User: The target is a helix-turn-helix domain-containing protein from Stenotrophomonas.

Target sequence: MPQPKTPATVYGKRLRSARVAKGWTQAQLAERIGMVDSVSGATRVSRYETGTHDPDPATAEALAEALGLPVAYFHATSDVLAEIILVVSQLPASKQRAALERIRELSPKKKEGMTQWD

Starting minibinder: GVIAILEALTALQDYLAQMYAEFLDALGIPDPDDPPAIEALDPAARAILQRIENLQRALSRLIREIRERYEKADPGFFEEFKKANAEYYRN

Modelled complex:
Amino acid sequence: MPQPKTPATVYGKRLRSARVAKGWTQAQLAERIGMVDSVSGATRVSRYETGTHDPDPATAEALAEALGLPVAYFHATSDVLAEIILVVSQLPASKQRAALERIRELSPKKKEGMTQWD
Amino acid sequence: GVIAILEALTALQDYLAQMYAEFLDALGIPDPDDPPAIEALDPAARAILQRIENLQRALSRLIREIRERYEKADPGFFEEFKKANAEYYRN
């Protein structure tokens, strides 16, 4: 069975992961963001996922909204970071603050060299 | 089972969309919504694109029908499919 190309970009990888988690085809995702024709819409989404084209910022925001994820998810360079963003983004604000405090407890407090790189 | 069939059909849909996109790229058409550029293509190339398009539309209809039928008969089918689909694409 021929297989689709592996995404060449972090954005494409994250887009495909989020879409398949919704159980949607590329055409269905395109429809959700208002692309009228299912074939041309699937073409555009396919290009974003393989990395041959980049969505403009308005389209990237629409994709994120349709998938229920913050734009930041699509740029997470590690799978663990992407999963953290996904899980935390679905929490109410009070639980996000609690999660942040728990994460800070894991952070080494002596990492002052990192703060000099603003 | 039905979940595996639906996974295969969904993957086939992604593959057909990729083929269509790759053909447009090879033909130098960056905008898939450009009817004049598509109409100007060699008739054989246009016929190939049309066949892929027809398959995509038929497959989309089939996928929708399967999902609707089985979710109606067994609530929770779609949640099970989403888990299996995500696992399939992880590899």
């Amino acid at each position: 069975m021929p297989q689709p190309k592996t995404p060449a970009t972090v954005y494409g990888k994250r887009l495909r992961s989020a879409r398949v988690a919704k159980g949607w085809t590329q055409a269905q995702l395109a429809e959700r963001i208002g692309m009228v024709d299912s074939v041309s819409g699937a073409t555009r989404v396919s290009r974003y996922e393989t990395g041959t084209h980049d969505p403009d910022p308005a389209t990237a925001e629409a994709l994120a909204e349709a998938l229920g994820l913050p734009v930041a998810y699509f740029h997470a360079t590690s799978d663990v970071l992407a999963e953290i963003i996904l899980v935390v983004s679905q929490l109410p604000a009070s639980k996000q603050r609690a999660a942040l405090e728990r994460i800070r407890e894991l952070s080494p407090k002596k990492k002052e060299g990192m703060t000099q790189w603003d | 089972g039905v979940i595996a069939i639906l996974e295969a059909l969904t993957a086939l849909q992604d593959y057909l969309a990729q083929m269509y996109a790759e053909f447009l790229d090879a033909l130098g058409i960056p905008d898939p919504d450009d009817p004049p550029a598509i109409e100007a293509l060699d008739p054989a190339a246009r016929a190939i694109l049309q066949r892929i398009e027809n398959l995509q539309r038929a497959l989309s209809r089939l996928i929708r029908e399967i999902r609707e039928r089985y979710e109606k008969a067994d609530p929770g089918f779609f949640e099970e499919f989403k888990k299996a689909n995500a696992e399939y694409y992880r590899n």

Advisor: All structures and binding effects here come from computation rather than measurement.

User: The first trial changes the binder's Ala17 to His, Ala21 to Arg and Ile29 to Phe. What happens?

Advisor: The modelled interface deteriorates sharply, and no reliable pose emerges. In the reference, the best design so far, these first-helix alanines rest against target Ala42 and Arg47, while the backbone of loop residue Ile29 hydrogen-bonds to Arg47. Larger side chains may not fit.

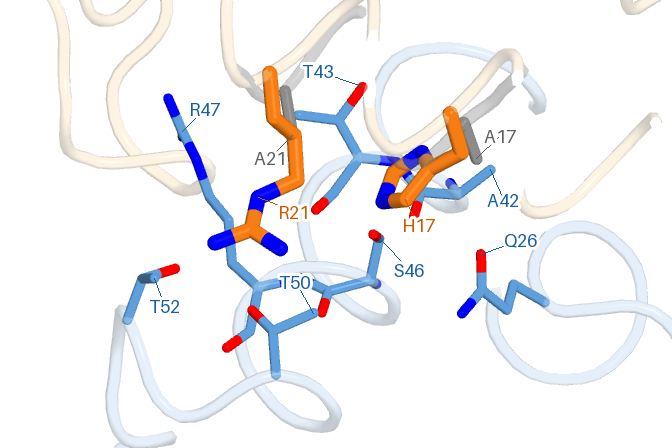
Ala17 to His and Ala21 to Arg, overlaid on the reference pose near target Ala42 and Arg47, with old side chains gray, new ones orange and target residues blue. In every panel, a dashed line is a polar contact in that particular model; the text goes by what most predictions agree on, which may be fewer bonds.

User: What about Asp14 to Asn, Ile63 to His and Tyr89 to Glu?

Advisor: This variant badly underperforms in silico. Neutral Asn14 loses the salt bridge to target Arg19, Glu89 gives up tyrosine's contact with target Arg16, and His63 only grazes the target. Two hydrogen bonds elsewhere also disappear.

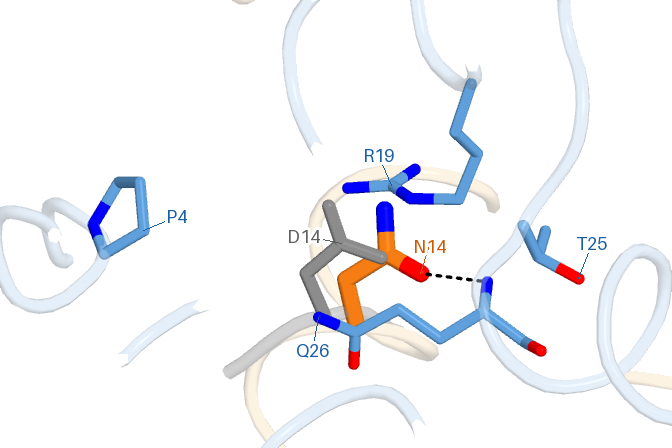
Asp14 to Asn, with target Pro4, Arg19 and Gln26.

User: And Asp14 to Asn with Ala17 to Leu and Ile29 to Arg?

Advisor: By the model, it is far less likely to bind. There is no dependable pose to inspect, but losing the charge that pairs with target Arg19 and crowding target Ala42 are plausible causes.

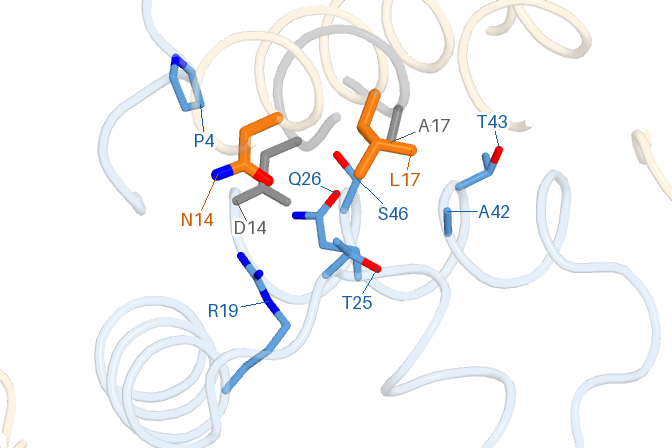
Asp14 to Asn and Ala17 to Leu, overlaid on the reference pose near target Arg19 and Ala42.

User: How do Pro32 to Tyr, Phe78 to Gln and Lys82 to Ile fare?

Advisor: They underperform in silico. In the loop, Tyr32 gains a hydrogen bond to target Arg44 but loses proline's contact with Thr43. In the fourth helix, Gln78 leaves target Gly23, though Ile82 spreads over target Ala21 to Gly23. Two hydrogen bonds elsewhere break.

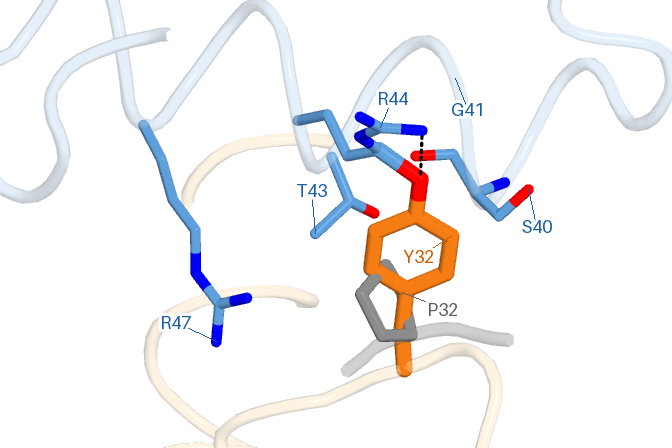
Pro32 to Tyr, with target Ser40, Thr43 and Arg44.

User: Next come Asp33 to Leu, Phe78 to His and Lys82 to Asp.

Advisor: The modelled interface deteriorates greatly. Leu33 can neither hydrogen-bond to target Ser40 nor pair with Arg44. His78 and Asp82 lose hold of target Gly23 and Lys22, which may loosen the fourth helix.

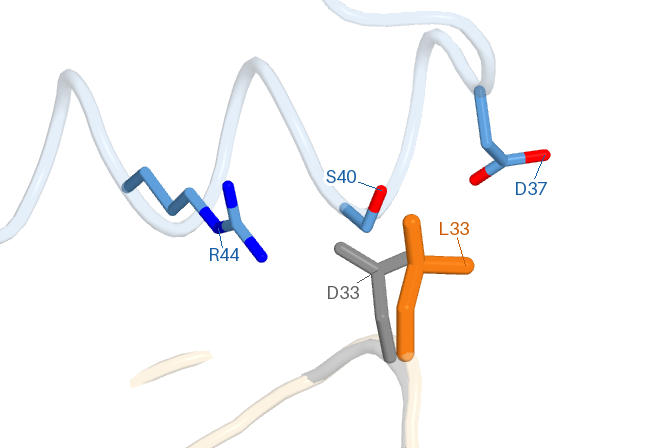
Asp33 to Leu, with target Ser40 and Arg44.

User: What do Gln13 to Ala, Ala17 to Lys and Ile63 to Tyr do?

Advisor: They make binding much less likely, by the model, and leave the pose uncertain. Gln13 and, faintly, Ile63 touch target Thr25 in the reference. Enlarging Ala17 is again a suspect, though never tested alone.

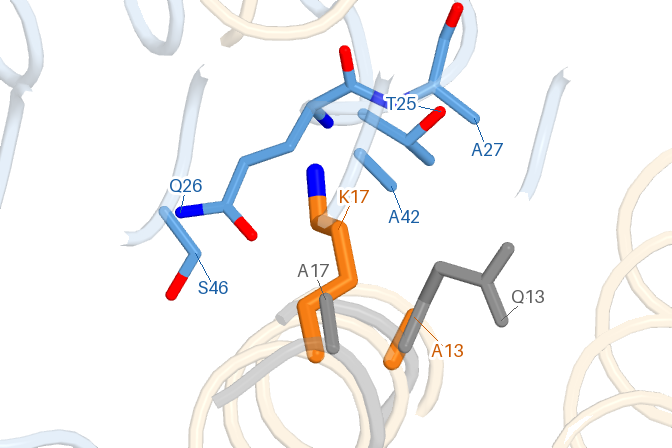
Gln13 to Ala and Ala17 to Lys, overlaid on the reference pose near target Thr25 and Ala42.

User: How about Tyr20 to Leu, Arg67 to Ser and Tyr89 to Phe?

Advisor: The design underperforms by a wide margin in silico. Leu20 hardly reaches target Val39 and Thr43, and Ser67 seems too short for arginine's hydrogen bonds to target Gln28 and the Gly23 backbone. Phe89 keeps tyrosine's packing and adds target Pro4.

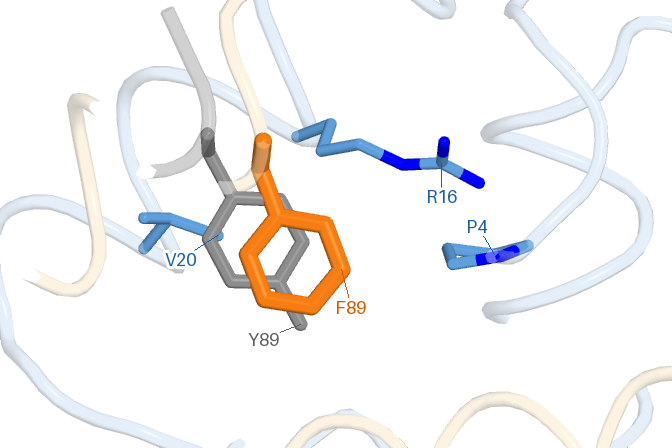
Tyr89 to Phe, with target Pro4, Arg16 and Val20.

User: And Ala21 to Val, Glu22 to Met and Pro32 to Val?

Advisor: The modelled interface deteriorates severely, with no trustworthy pose. Met22 cannot form glutamate's salt bridge to target Lys5, branched Val21 may crowd target Arg47, and Val32 lacks the ring that sits against target Ser40, Thr43 and Arg44.

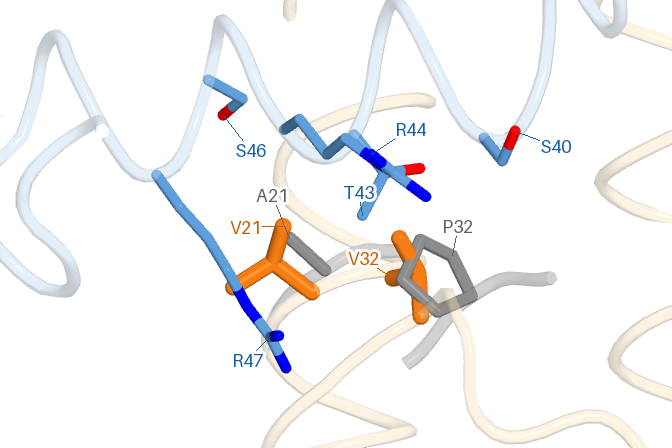
Pro32 to Val and Ala21 to Val, with target Ser40, Thr43, Arg44 and Arg47.

User: What follows from Glu22 to Arg, Leu24 to Pro and Phe81 to Leu?

Advisor: Binding becomes far less likely, by the model, and the pose is unresolved. Arg22 would face like-charged target Lys5, proline may disrupt the first helix, and Leu81 removes a ring from target Gly23.

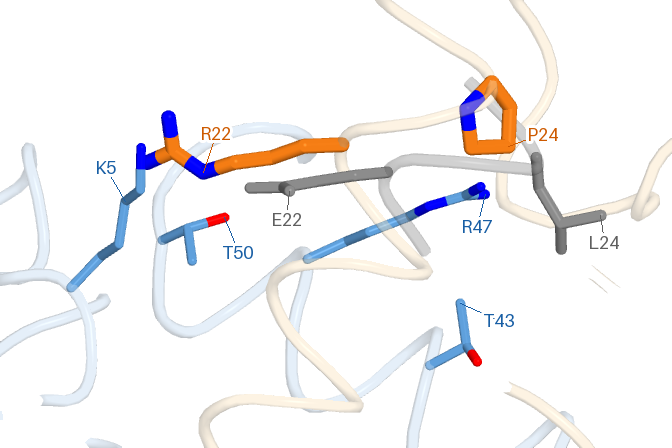
Glu22 to Arg and Leu24 to Pro, with target Lys5, Thr43 and Arg47.

User: What about Ile29 to Val, Arg57 to Tyr and Asn85 to Leu?

Advisor: The variant matches the reference in silico and is not adopted. In the third helix, Tyr57 replaces a salt bridge to target Asp37 with a hydrogen bond and loses Ser38. Val29 drops the backbone bond to target Arg47, while Leu85 trades a hydrogen bond to target Val20 for broader packing.

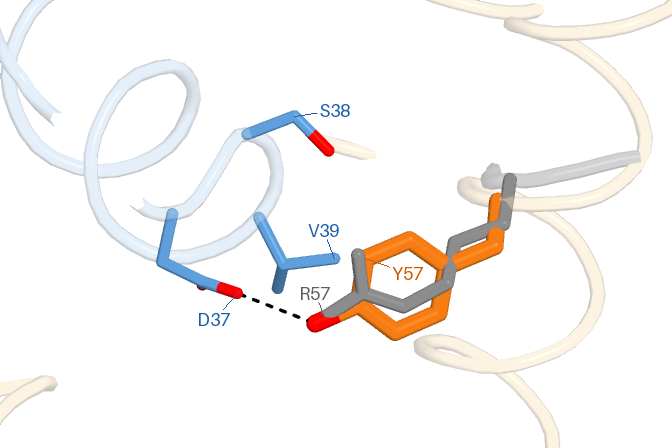
Arg57 to Tyr, with target Asp37, Ser38 and Val39.

User: Now Gln18 to Tyr, Tyr20 to Trp and Phe81 to Leu?

Advisor: A large deterioration of the modelled interface follows. Tyr18 reaches target Thr50 but loses glutamine's hydrogen bond to the Lys5 backbone, and Glu22's salt bridge to that lysine goes too. Trp20 keeps tyrosine's partners, while Leu81 leaves target Gly23.

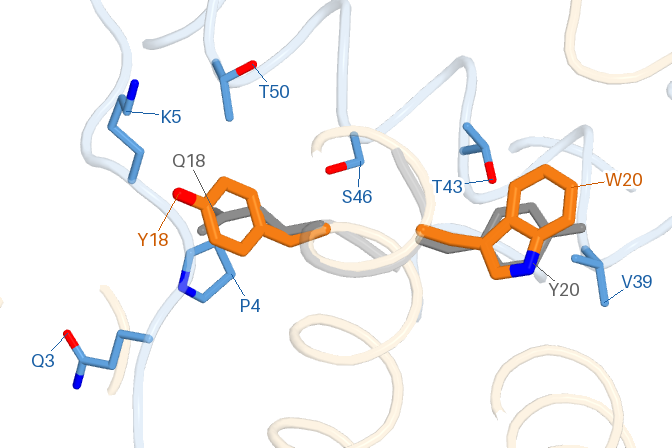
Gln18 to Tyr and Tyr20 to Trp, with target Lys5, Val39, Thr43 and Thr50.

User: And Asp14 to Ala, Ala21 to Glu and Ile29 to Leu?

Advisor: They underperform heavily in silico, giving no credible pose. Ala14 cannot pair with target Arg19. Glu21 would complement target Arg47 in charge, so size may matter more there.

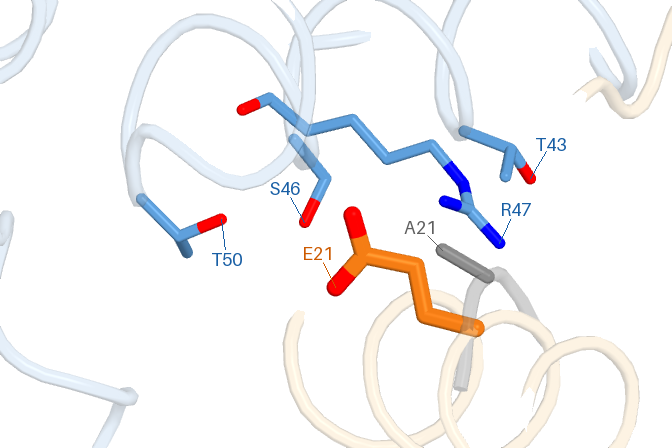
Ala21 to Glu, with target Thr43, Ser46 and Arg47.

User: How do Ile29 to Val, Lys72 to Arg and Asn85 to Leu compare?

Advisor: The modelled interface improves, and this becomes the reference. Leu85 again covers target Val20 and Gly23, a nonpolar patch suited to leucine, while Val29 only brushes target Arg47. Compared with the earlier tie, this design keeps Arg57 and adds Arg72. Since Arg72 makes no lasting target contact, keeping Arg57 may be what lets the gain show.

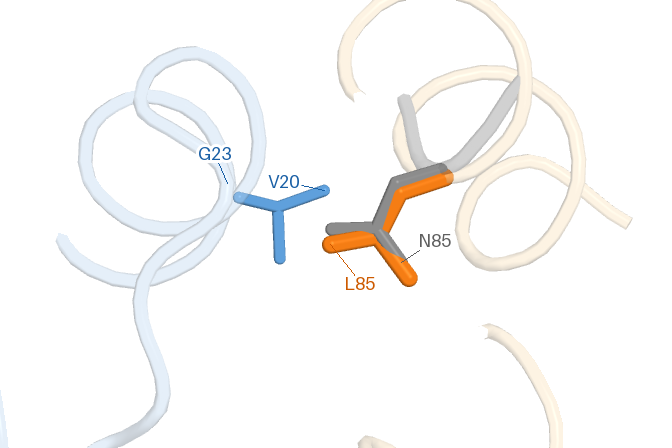
Asn85 to Leu, with target Val20 and Gly23.

User: What about Ala21 to Lys, Arg57 to Ile and Phe81 to Met?

Advisor: By the model, this is much less likely to bind, and its pose is undetermined. Lys21 would bring bulk and positive charge to target Arg47, Ile57 cannot pair with target Asp37, and Met81 replaces the ring on target Gly23.

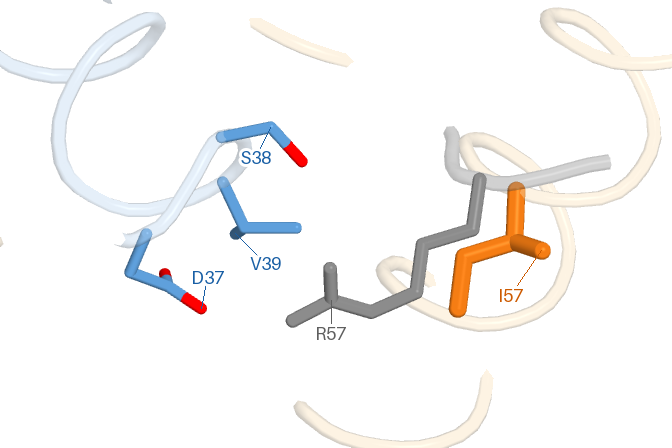
Arg57 to Ile, overlaid on the reference pose near target Asp37, Ser38 and Val39.

User: And Gln13 to Ser, Arg67 to Gln and Ala86 to Val?

Advisor: This design outperforms the reference in silico and replaces it. Gln67 keeps both hydrogen bonds, to target Gly23 and Gln28, so charge seems unnecessary there. Val86 settles on target Val20 and Ala21, where alanine scarcely reached, while Ser13 withdraws from target Thr25. Binder Arg64 also gains a salt bridge to target Glu31. No single substitution can be credited.

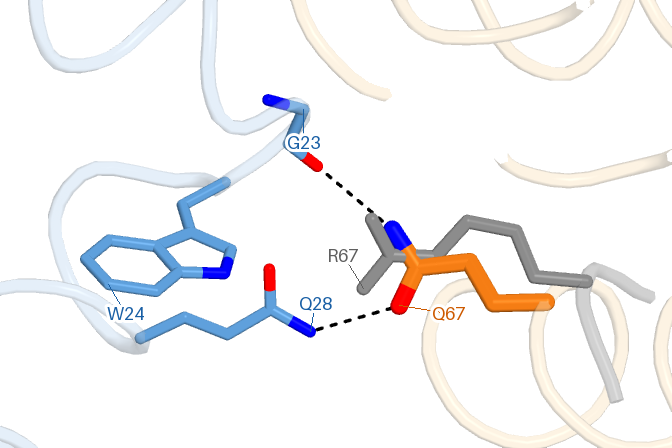
Arg67 to Gln, with target Gly23 and Gln28.

User: What happens with Tyr20 to Arg, Gln56 to Met and Asn91 to Gln?

Advisor: The modelled interface holds level, so the reference stays. Arg20 keeps target Val39 and hydrogen-bonds to Thr43, Met56 also retains Val39, and position 91 remains unengaged. New backbone bonds to target Ser40 and Ser46 may offset Asp33's lost polar contacts.

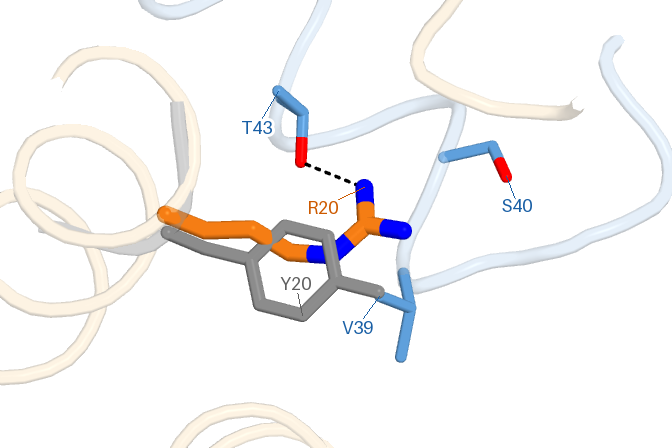
Tyr20 to Arg, with target Val39 and Thr43.

User: And Tyr20 to Arg with Ala21 to Gly and Arg51 to Ala?

Advisor: It is about as likely to bind, by the model, and is not kept. Arg20 behaves as before, and Gly21 bonds to target Arg47 through its backbone, consistent with a site that favors small residues. Position 51 stays clear of the target.

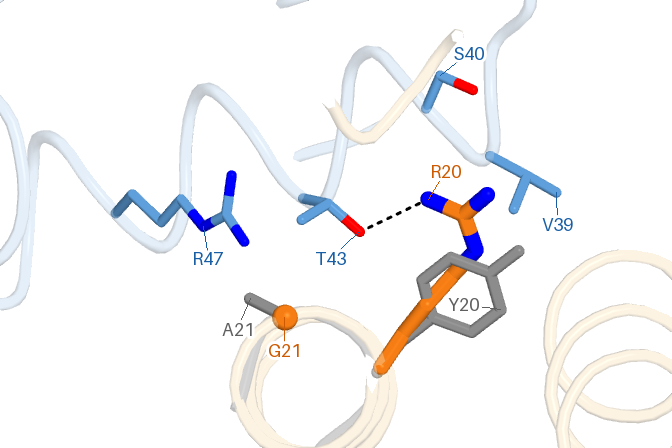
Tyr20 to Arg and Ala21 to Gly, with target Val39, Thr43 and Arg47.

User: How about Asp31 to Val, Asp33 to Val and Arg64 to Met?

Advisor: They tie in silico, leaving the reference in place. Salt bridges to target Arg44 and Glu31 vanish, and the loop shifts, with Val31 meeting target His53. The contacts do not explain why this costs so little.

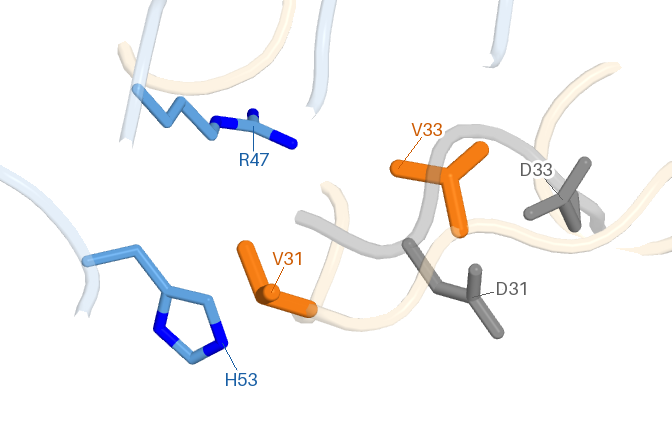
Asp31 to Val and Asp33 to Val near target Arg47 and His53, with the old binder overlaid on the new pose.

User: What about Thr10 to Gln, Ser13 to Gln and Glu22 to Arg?

Advisor: The modelled interface deteriorates. Both glutamines make fuller contact with target Thr25, but Arg22 turns the salt bridge with target Lys5 into a like-charge encounter, the probable cost.

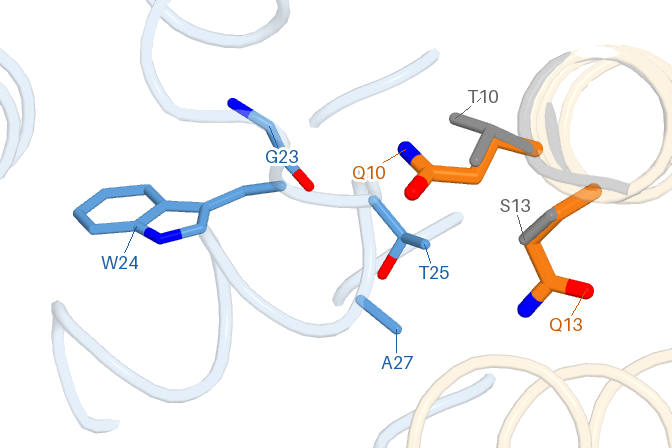
Thr10 to Gln and Ser13 to Gln, with target Trp24 and Thr25.

User: Which design is best overall, and what does this target want?

Advisor: The best carries Gln13 to Ser, Ile29 to Val, Arg67 to Gln, Lys72 to Arg, Asn85 to Leu and Ala86 to Val. It far outperforms the start in silico, with a confidently predicted interface.

Final sequence: GVIAILEALTALSDYLAQMYAEFLDALGVPDPDDPPAIEALDPAARAILQRIENLQRALSRLIREIQERYERADPGFFEEFKKALVEYYRN

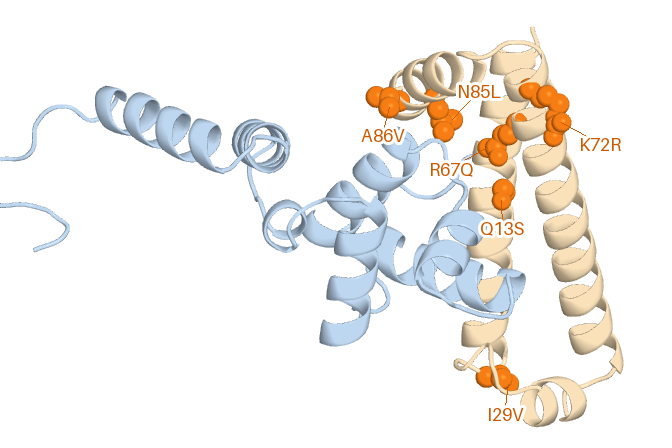
The final complex, with the target pale blue, the binder pale orange and side chains that differ from the start as orange spheres.

Because substitutions come in groups, individual preferences are inferences. In the binder's first helix, the predictions favor small residues at 17 and 21, acids at 14 and 22 facing target Arg19 and Lys5, and glutamine at 18 for the Lys5 backbone. Position 20 accepts tyrosine or arginine against target Val39 and Thr43.

In the third helix, they favor arginine at 57 for target Asp37 and a long hydrogen-bonding side chain at 67 for target Gly23 and Gln28. The fourth helix does best with aromatic rings at 78, 81 and 89 and nonpolar residues at 85 and 86, covering the target from Val20 to Gly23. The loop's acids at 31 and 33 appear replaceable.

The predictions argue against bulk at 17 or 21, losing the acid at 14, positive charge at 22, and stripping the fourth helix of its nonpolar packing.